Design review of a minibinder against a rubrerythrin diiron-binding domain-containing protein

The site on this rubrerythrin diiron-binding domain-containing protein, from unclassified Deltaproteobacteria, posed a problem of mixed chemistry. Its helical surface set aliphatic and aromatic side chains among lysines, arginines and glutamates, so a binder had to cover nonpolar groups while accommodating the charges around them.

Target sequence: MTQYNPAELLQFAVSIEKNGERFYRKAKELTEDEEVRKLFHWLALEEVKHDRVFSKVLERTETFESMEQFPAEYFEYLRAFVENVVFTPERMDEIAAKIRDSRTAIEFAMQREKDTILFYFELREHVVEEDRYMVEQIIREERVHYSSLARLLEQLED

Starting binder, 73 residues: GLSDRKLNPEEIEEFGIMLADRFSFRIFLKLFNILESAKSEEEVEREIAKVVEDPEDLELAIDLVKGIWRSLQ

Predicted starting complex, target first:
């Protein structure tokens, strides 16, 4: 069993959202389709909103010194999962090089949204009841992000 | 409104975040298109009123979009 502060999971959420903002702004730069560019712009702003929400929850959580115990394998899973969605600058450059058109950009975005939703389901289980509603609301918004991307992808393939 | 002066880039982004927070992507896209096409503040107000029905949302959308529009002129 490994002890950790619940604030660590919220720090991961903040990192995911900051990385998401950078990803969407970069994807916008690499895309010529105006509707796709406007969707990526909106998604970047949505990520800033989510960053602010999680940062506020983190500030409240950091004032409580509580520890939870997890199996070591569970914490290793959470850390490894976050590392797949929070890109280093070098990783971001690699992804940008693979973005050859709007279709590729949307496909990367959709995978990122799925991975983010999966993490937030785990996070939801580890926040206090007052914050659970907020995490659930963000999950619903991430689902809307995914469907908006999927819809635009269908339009491009037709 | 929230500002009658030209906004700096950080303020423009803040207004954009407020629009994205309040409105769906469909409405955001329409507001963004108005921002790009309008030739006057009166046109901005008139076109937003065709898109946003709720009075409180309408007042907010007009304030935010006009602020951005002035700053891009």
């Amino acid at each position: 069993m490994t002890q950790y502060n619940p604030a660590e999971l919220l720090q991961f959420a903040v990192s995911i959202e900051k990385n998401g903002e950078r990803f969407y702004r970069k994807a916008k730069e690499l895309t010529e389709d105006e509707e796709v560019r406007k969707l990526f712009h909106w998604l970047a702003l949505e990520e800033v909103k989510h960053d602010r929400v999680f940062s506020k929850v983190l500030e409240r959580t950091e004032t409580f010194e509580s520890m939870e115990q997890f199996p070591a394998e569970y914490f290793e899973y959470l850390r490894a999962f976050v590392e797949n969605v929070v890109f280093t600058p070098e990783r971001m450059d690699e992804i940008a090089a693979k973005i050859r058109d709007s279709r590729t950009a949307i496909e990367f975005a959709m995978q990122r949204e799925k991975d983010t939703i999966l993490f937030y389901f785990e996070l939801r289980e580890h926040v206090v009841e007052e914050d659970r509603y907020m995490v659930e609301q963000i999950i619903r918004e991430e689902r809307v992000h995914y469907s908006s991307l999927a819809r635009l992808l269908e339009q491009l393939e037709d | 409104g929230l500002s009658d002066r030209k906004l700096n880039p950080e303020e423009i982004e803040e207004f954009g975040i407020m629009l994205a927070d309040r409105f769906s992507f469909r409405i955001f896209l329409k507001l963004f298109n108005i921002l790009e096409s309008a030739k006057s503040e009166e046109e901005v107000e008139r076109e937003i009123a065709k898109v946003v029905e709720d009075p409180e949302d309408l007042e907010l959308a007009i304030d935010l979009v006009k602020g951005i529009w002035r700053s891009l002129q």

All structures and binding effects here were computed, not measured. Each mutant was made from the incumbent, the best binder up to that point. The starting binder met the target with its first and second helices.

The mutation p.Ala20Leu had a negative predicted effect. Binder Ala20, in the first helix, had rested against target Leu45, and the mutant could not be placed reliably on the target. Leucine kept the nonpolar character but may have been too bulky for so close an approach.

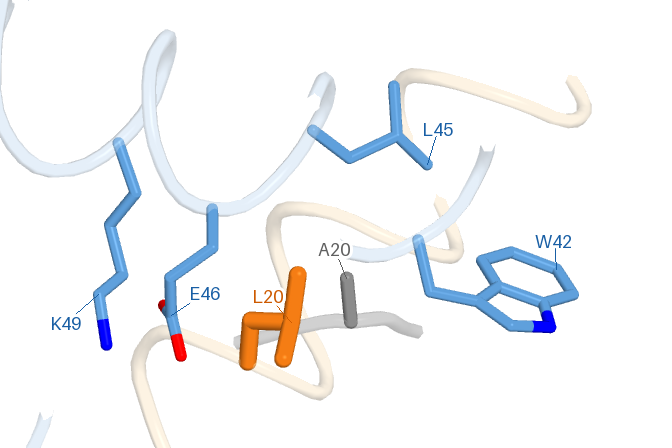
The p.Ala20Leu site, with the old side chain gray, the new one orange, and target Trp42, Leu45, Glu46 and Lys49 blue. In every panel, a dashed line is a polar contact in that particular model; the discussion ignores those that don't recur across predictions.

For p.Phe25Leu + p.Leu29Val + p.Phe32Arg, the predicted effect was strongly negative. In the binder's second helix, Phe25 had covered target Lys38, Leu39 and Trp42, while Leu29 and Phe32 lay against that same lysine. No dependable complex emerged. Reduced nonpolar surface and a positive charge near the lysine were plausible causes, but could not be separated.

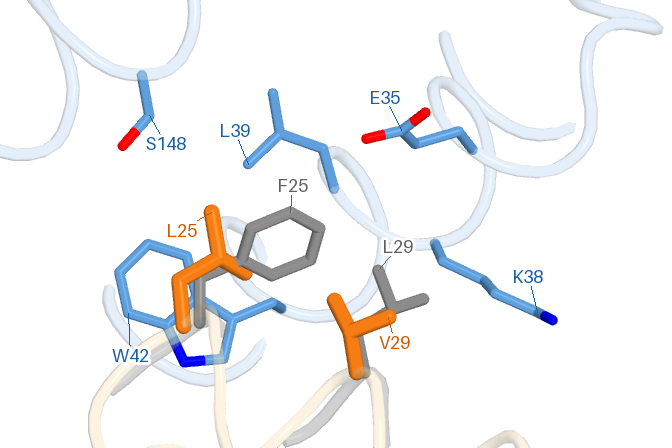
Mutations p.Phe25Leu and p.Leu29Val overlaid on the earlier pose, near target Lys38, Leu39 and Trp42.

With p.Ile48Thr, the predicted effect was essentially neutral, and the incumbent stayed. Neither side chain at this third-helix position made lasting contact with the target, which probably explained the indifference.

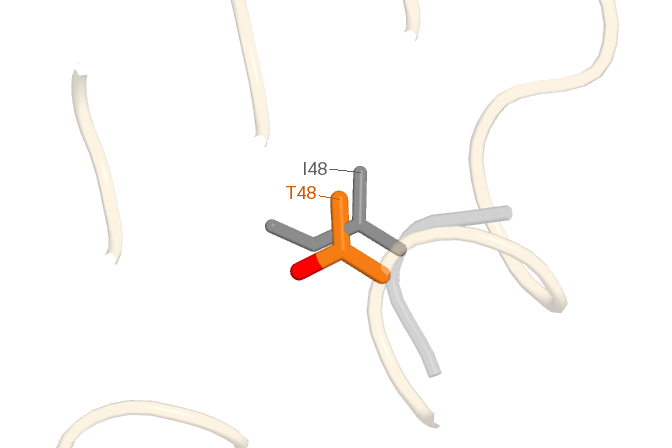
The p.Ile48Thr site, with no target residue close enough to draw.

Combining p.Ile17Phe + p.Ala20Leu + p.Glu36Trp gave a strongly negative predicted effect and an uncertain binding mode. Binder Ile17 had touched target Leu45 and Val48, binder Ala20 had shared that leucine, and binder Glu36 had formed a salt bridge with target Lys38. The mutant may have crowded the nonpolar patch as well as giving up a charge pair.

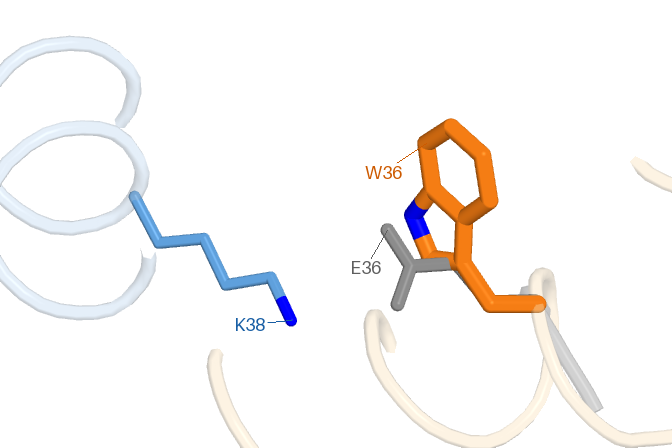
Mutation p.Glu36Trp overlaid on the earlier pose, beside target Lys38.

The predicted effect of p.Glu13Tyr was strongly negative. Binder Glu13, in the first helix, had paired with target Arg25 while lying near the like charge of target Glu21. Tyrosine removed both attraction and repulsion, and the absence of a credible complex suggested that the attraction mattered more.

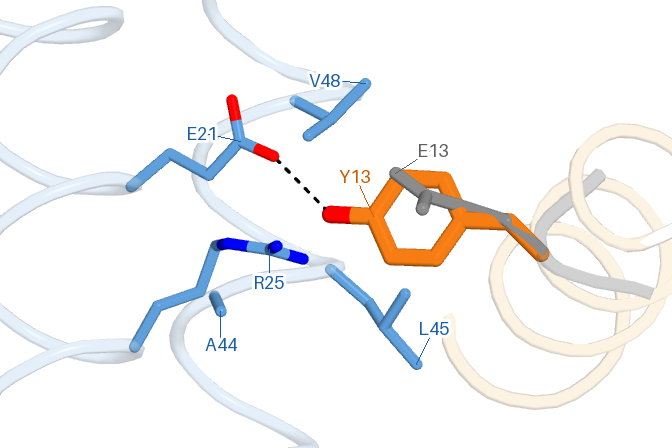
The p.Glu13Tyr site with target Glu21, Arg25 and Val48.

Mutant p.Gly16Val + p.Ile17Phe + p.Ala20Tyr had a large negative predicted effect. Binder Gly16 had only grazed target Leu45, while the other two residues lay against the patch formed by target Leu45 and Val48. Enlarging all three together may have held the first helix away, though no reliable structure showed this.

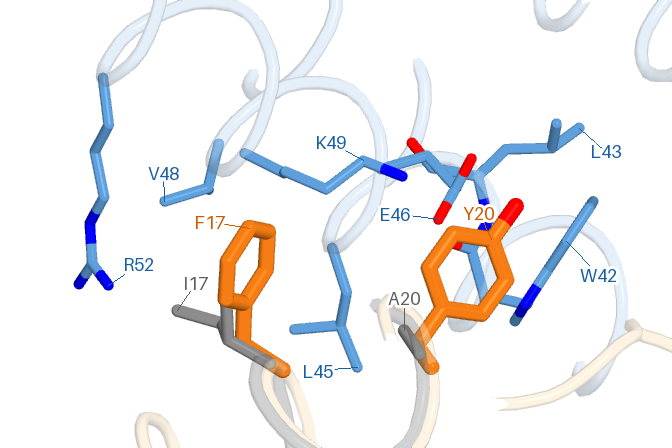
Mutations p.Ala20Tyr and p.Ile17Phe overlaid on the earlier pose, near target Trp42, Leu45 and Val48.

For p.Glu14Gln + p.Asp21Pro + p.Phe25His, the predicted effect was sharply negative, and the binder's placement became doubtful. Binder Glu14 and Asp21 had formed salt bridges with target Arg52 and Lys49, respectively, and both charges were removed. Proline could also have distorted the first helix, while histidine offered a more polar ring to target Leu39 and Trp42.

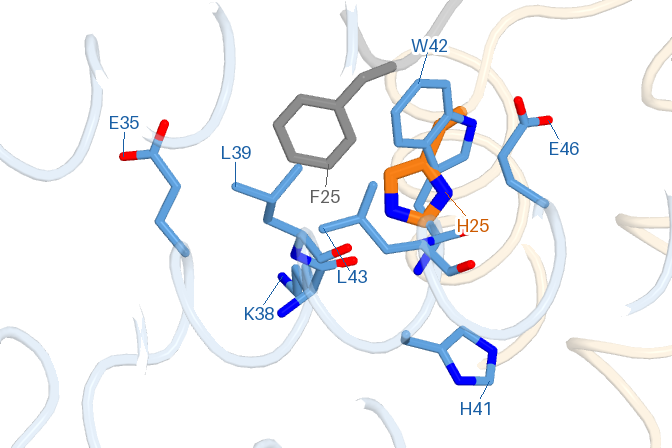
Mutation p.Phe25His overlaid on the earlier pose, near target Lys38, Leu39 and Trp42.

On its own, p.Phe28Ala produced a strongly negative predicted effect. The binder's ring had reached from the second helix to target His41, Trp42 and Leu45. A methyl group presumably could not fill that space, and no convincing complex remained.

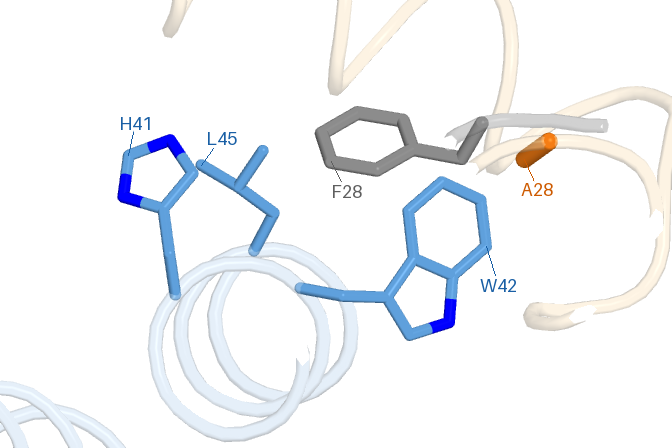
The p.Phe28Ala site with target His41, Trp42 and Leu45.

The predicted effect of p.Ala20Pro + p.Phe25Gln + p.Phe28Tyr was heavily negative, with no settled binding mode. The original residues had together covered target Leu39, Trp42 and Leu45. Helix strain from proline, loss of a ring or burial of a new hydroxyl could each have contributed.

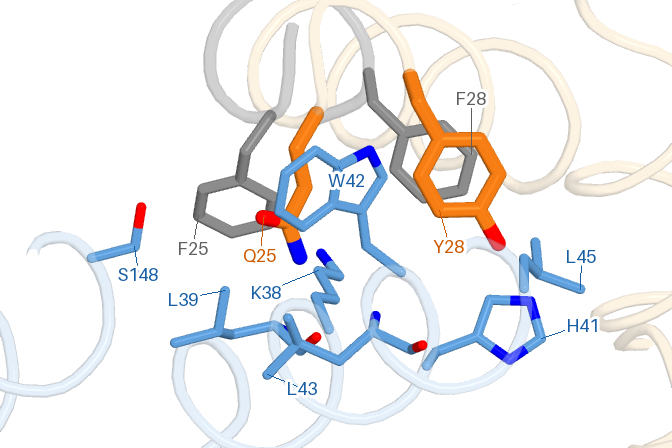
Mutations p.Phe28Tyr and p.Phe25Gln overlaid on the earlier pose, near target Leu39, His41, Trp42 and Leu45.

With p.Ala20Leu + p.Phe25Tyr + p.Glu36Arg came a strongly negative predicted effect. The mutant added bulk beside target Leu45, introduced a hydroxyl near target Leu39 and Trp42, and reversed the charge facing target Lys38. Its contacts could not be established, nor the cost divided among the mutations.

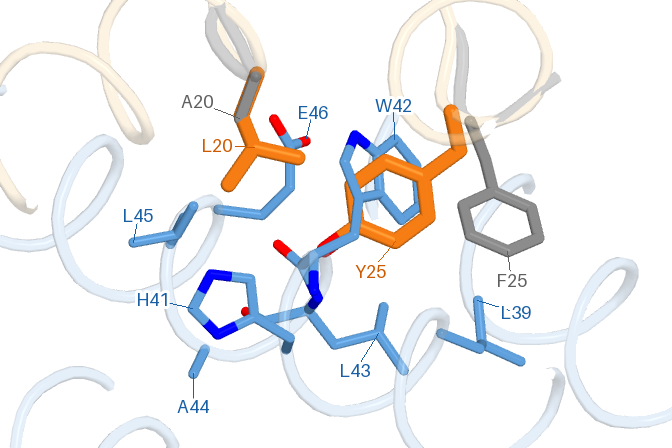
Mutations p.Phe25Tyr and p.Ala20Leu overlaid on the earlier pose, near target Leu39, Trp42 and Leu45.

Mutation p.Glu14Tyr had a large negative predicted effect. The binder's glutamate had paired with target Arg52, and the tyrosine version found no trustworthy position. An aromatic ring can stack on arginine, but apparently it did not replace the salt bridge here.

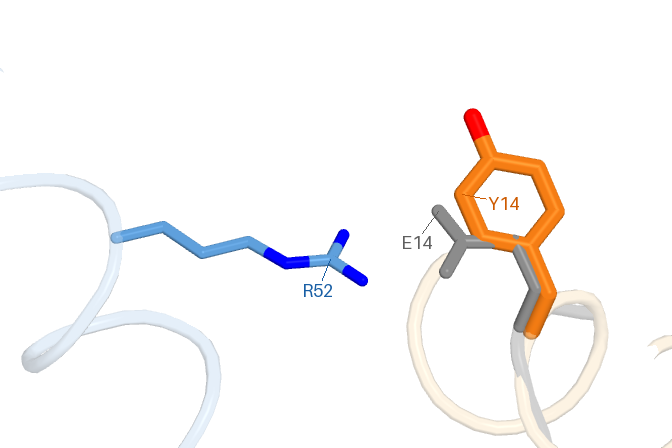
The p.Glu14Tyr site with target Arg52.

For p.Ile17Phe + p.Ser24Ala + p.Phe25Tyr, the predicted effect was strongly negative, leaving the interface unresolved. Binder Ser24, in the loop between the contacting helices, had only brushed target Trp42. The larger side chains at binder positions 17 and 25 may have fitted their nonpolar patches poorly, although a change in the loop was also possible.

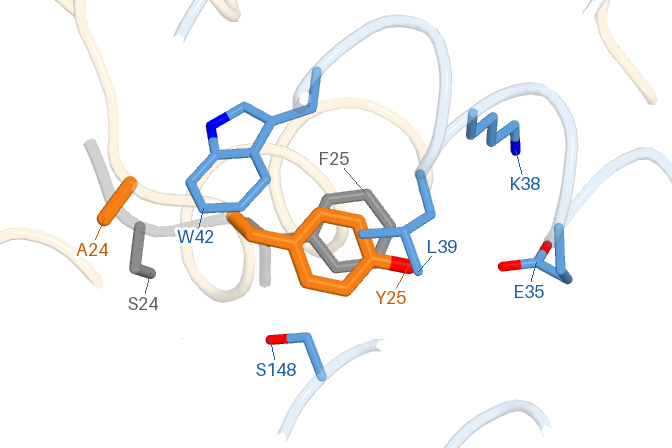
The p.Phe25Tyr and p.Ser24Ala sites with target Lys38, Leu39 and Trp42.

Together, p.Glu13Phe + p.Phe28Tyr + p.Glu36Ile had a sharply negative predicted effect and yielded no reliable complex. Nonpolar residues replaced the partners of target Arg25 and Lys38, and the ring against target Trp42 gained a hydroxyl. The lost salt bridges were a likely part of the cause.

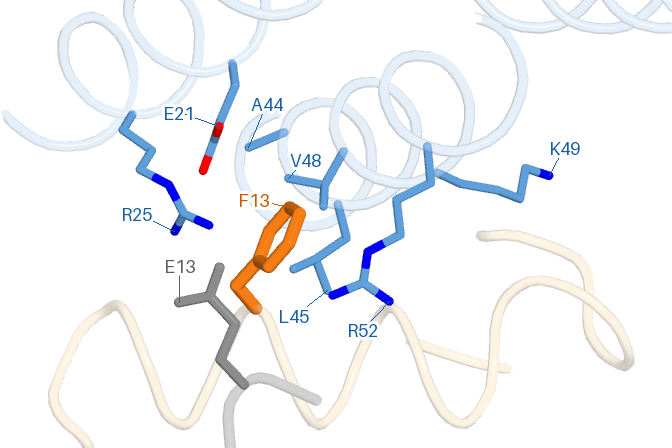
Mutation p.Glu13Phe overlaid on the earlier pose, near target Glu21, Arg25 and Val48.

The predicted effect of p.Glu36Asn was strongly negative. A shorter, neutral amide replaced the second-helix carboxylate that had paired with target Lys38, and the pose became uncertain. Polarity alone seemed insufficient there.

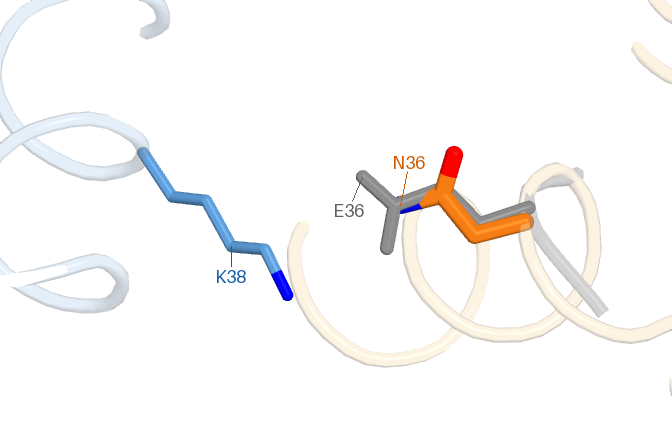
The p.Glu36Asn site with target Lys38.

At the same position, p.Glu36Arg had a negative predicted effect, again without a dependable pose. Loss of the salt bridge to target Lys38 fitted both substitutions, but the contacts did not explain why reversing the charge cost less than removing it.

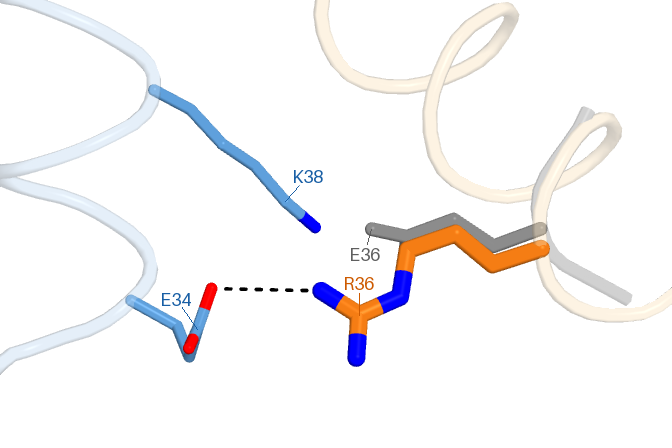
The p.Glu36Arg site with target Glu34 and Lys38.

With p.Phe32Tyr, the predicted effect was strongly positive, and this mutant became the incumbent. Binder Phe32 had lain against target Lys38; tyrosine kept that contact and also reached target His41. A hydroxyl-bearing ring probably suited this partly polar spot, preserving the packing along the lysine while extending toward the histidine.

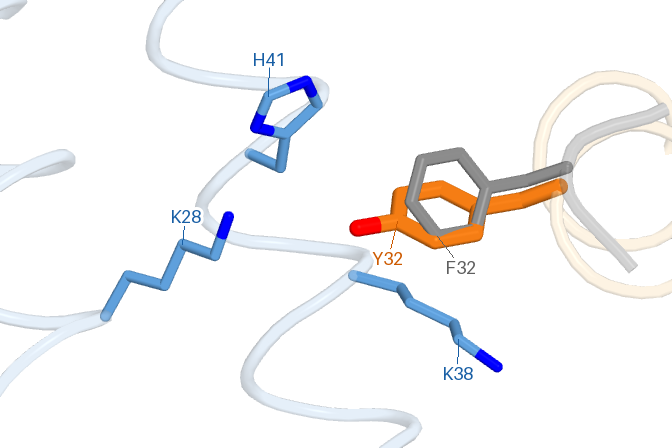
The p.Phe32Tyr site with target Lys28, Lys38 and His41.

Added to that incumbent, p.Leu29Glu had a positive predicted effect and was carried forward. Like the leucine before it, binder Glu29 lay against target Glu35 and Lys38, and binder Phe25 now touched target Glu35 as well. The new acid sat near a like charge and formed no salt bridge, so charge pairing did not explain the gain. Altered packing may have helped.

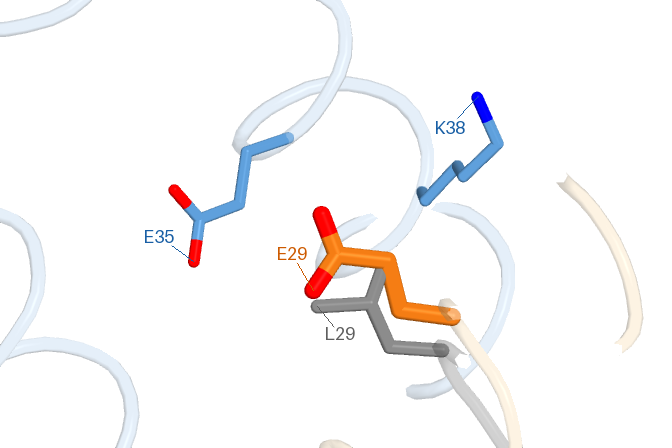
The p.Leu29Glu site with target Glu35 and Lys38.

Mutant p.Ile17Glu + p.Glu36Gly + p.Glu41Pro had a strongly negative predicted effect and could not be positioned with confidence. It introduced a charge where isoleucine had met target Leu45 and Val48, and removed the acid paired with target Lys38. Binder Glu41 had made no persistent target contact, but proline there could have disturbed the third helix.

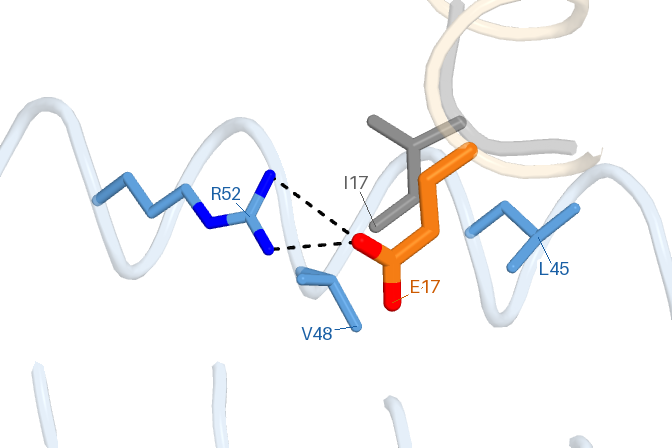
The p.Ile17Glu site with target Leu45, Val48 and Arg52.

For p.Lys6Arg + p.Gly16Trp + p.Glu53Asp, the predicted effect was positive, and all three were kept. Where glycine had scarcely reached target Leu45, binder Trp16 lay against both it and target His41. Binder Tyr32 gained a hydrogen bond to that histidine, while binder Ile17 lost contact with target Leu45 and binder Glu29 with target Lys38. The binder's loop positions 6 and 53 had no lasting target contact before or after, so tryptophan was the likeliest contributor, though it was never tested alone.

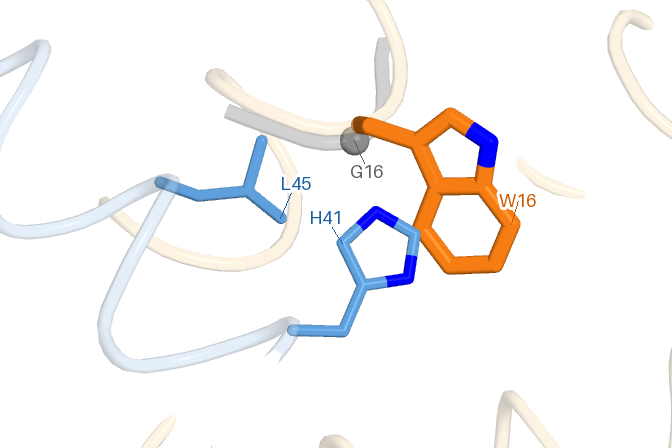
The p.Gly16Trp site with target His41 and Leu45.

That mutant was the best design overall, carrying p.Lys6Arg + p.Gly16Trp + p.Leu29Glu + p.Phe32Tyr + p.Glu53Asp. Relative to the start, the predicted effect was strongly positive, and the interface was modelled with confidence.

Final binder: GLSDRRLNPEEIEEFWIMLADRFSFRIFEKLYNILESAKSEEEVEREIAKVVDDPEDLELAIDLVKGIWRSLQ

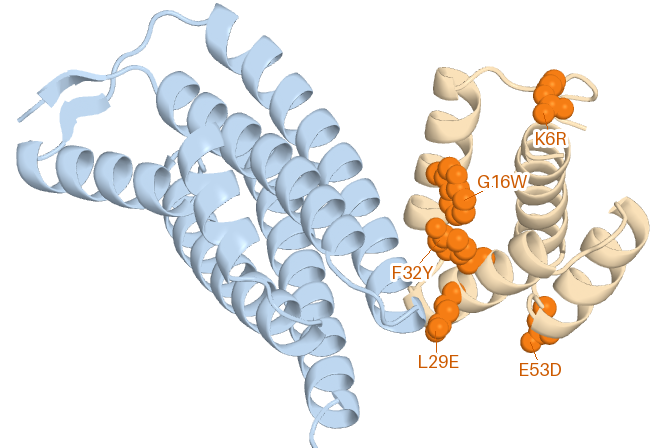
The final complex, with the target pale blue, the binder pale orange, and side chains that differ from the start as orange spheres.

The predictions favored a nonpolar and aromatic center bordered by acids. In the center, binder Phe25 covered target Leu39 and Trp42, binder Phe28 covered target Trp42 and Leu45, and binder Ile17 and the small Ala20 met target Val48 and Leu45, respectively. Target His41 offered room for improvement, most clearly through tyrosine at binder position 32 and probably through tryptophan at 16. At the border, binder Glu13, Glu14, Asp21 and Glu36 paired with target Arg25, Arg52, Lys49 and Lys38, in that order, with single mutants supporting all but Asp21. Glutamate was also preferred to leucine at binder position 29, for less clear reasons.

The predictions argued against giving up those salt bridges, cutting binder Phe28 back to alanine or enlarging binder Ala20 to leucine. Helix prolines and replacements of binder Ile17 or Phe25 also fared poorly, but only ever appeared in combinations, so the case against each was weaker.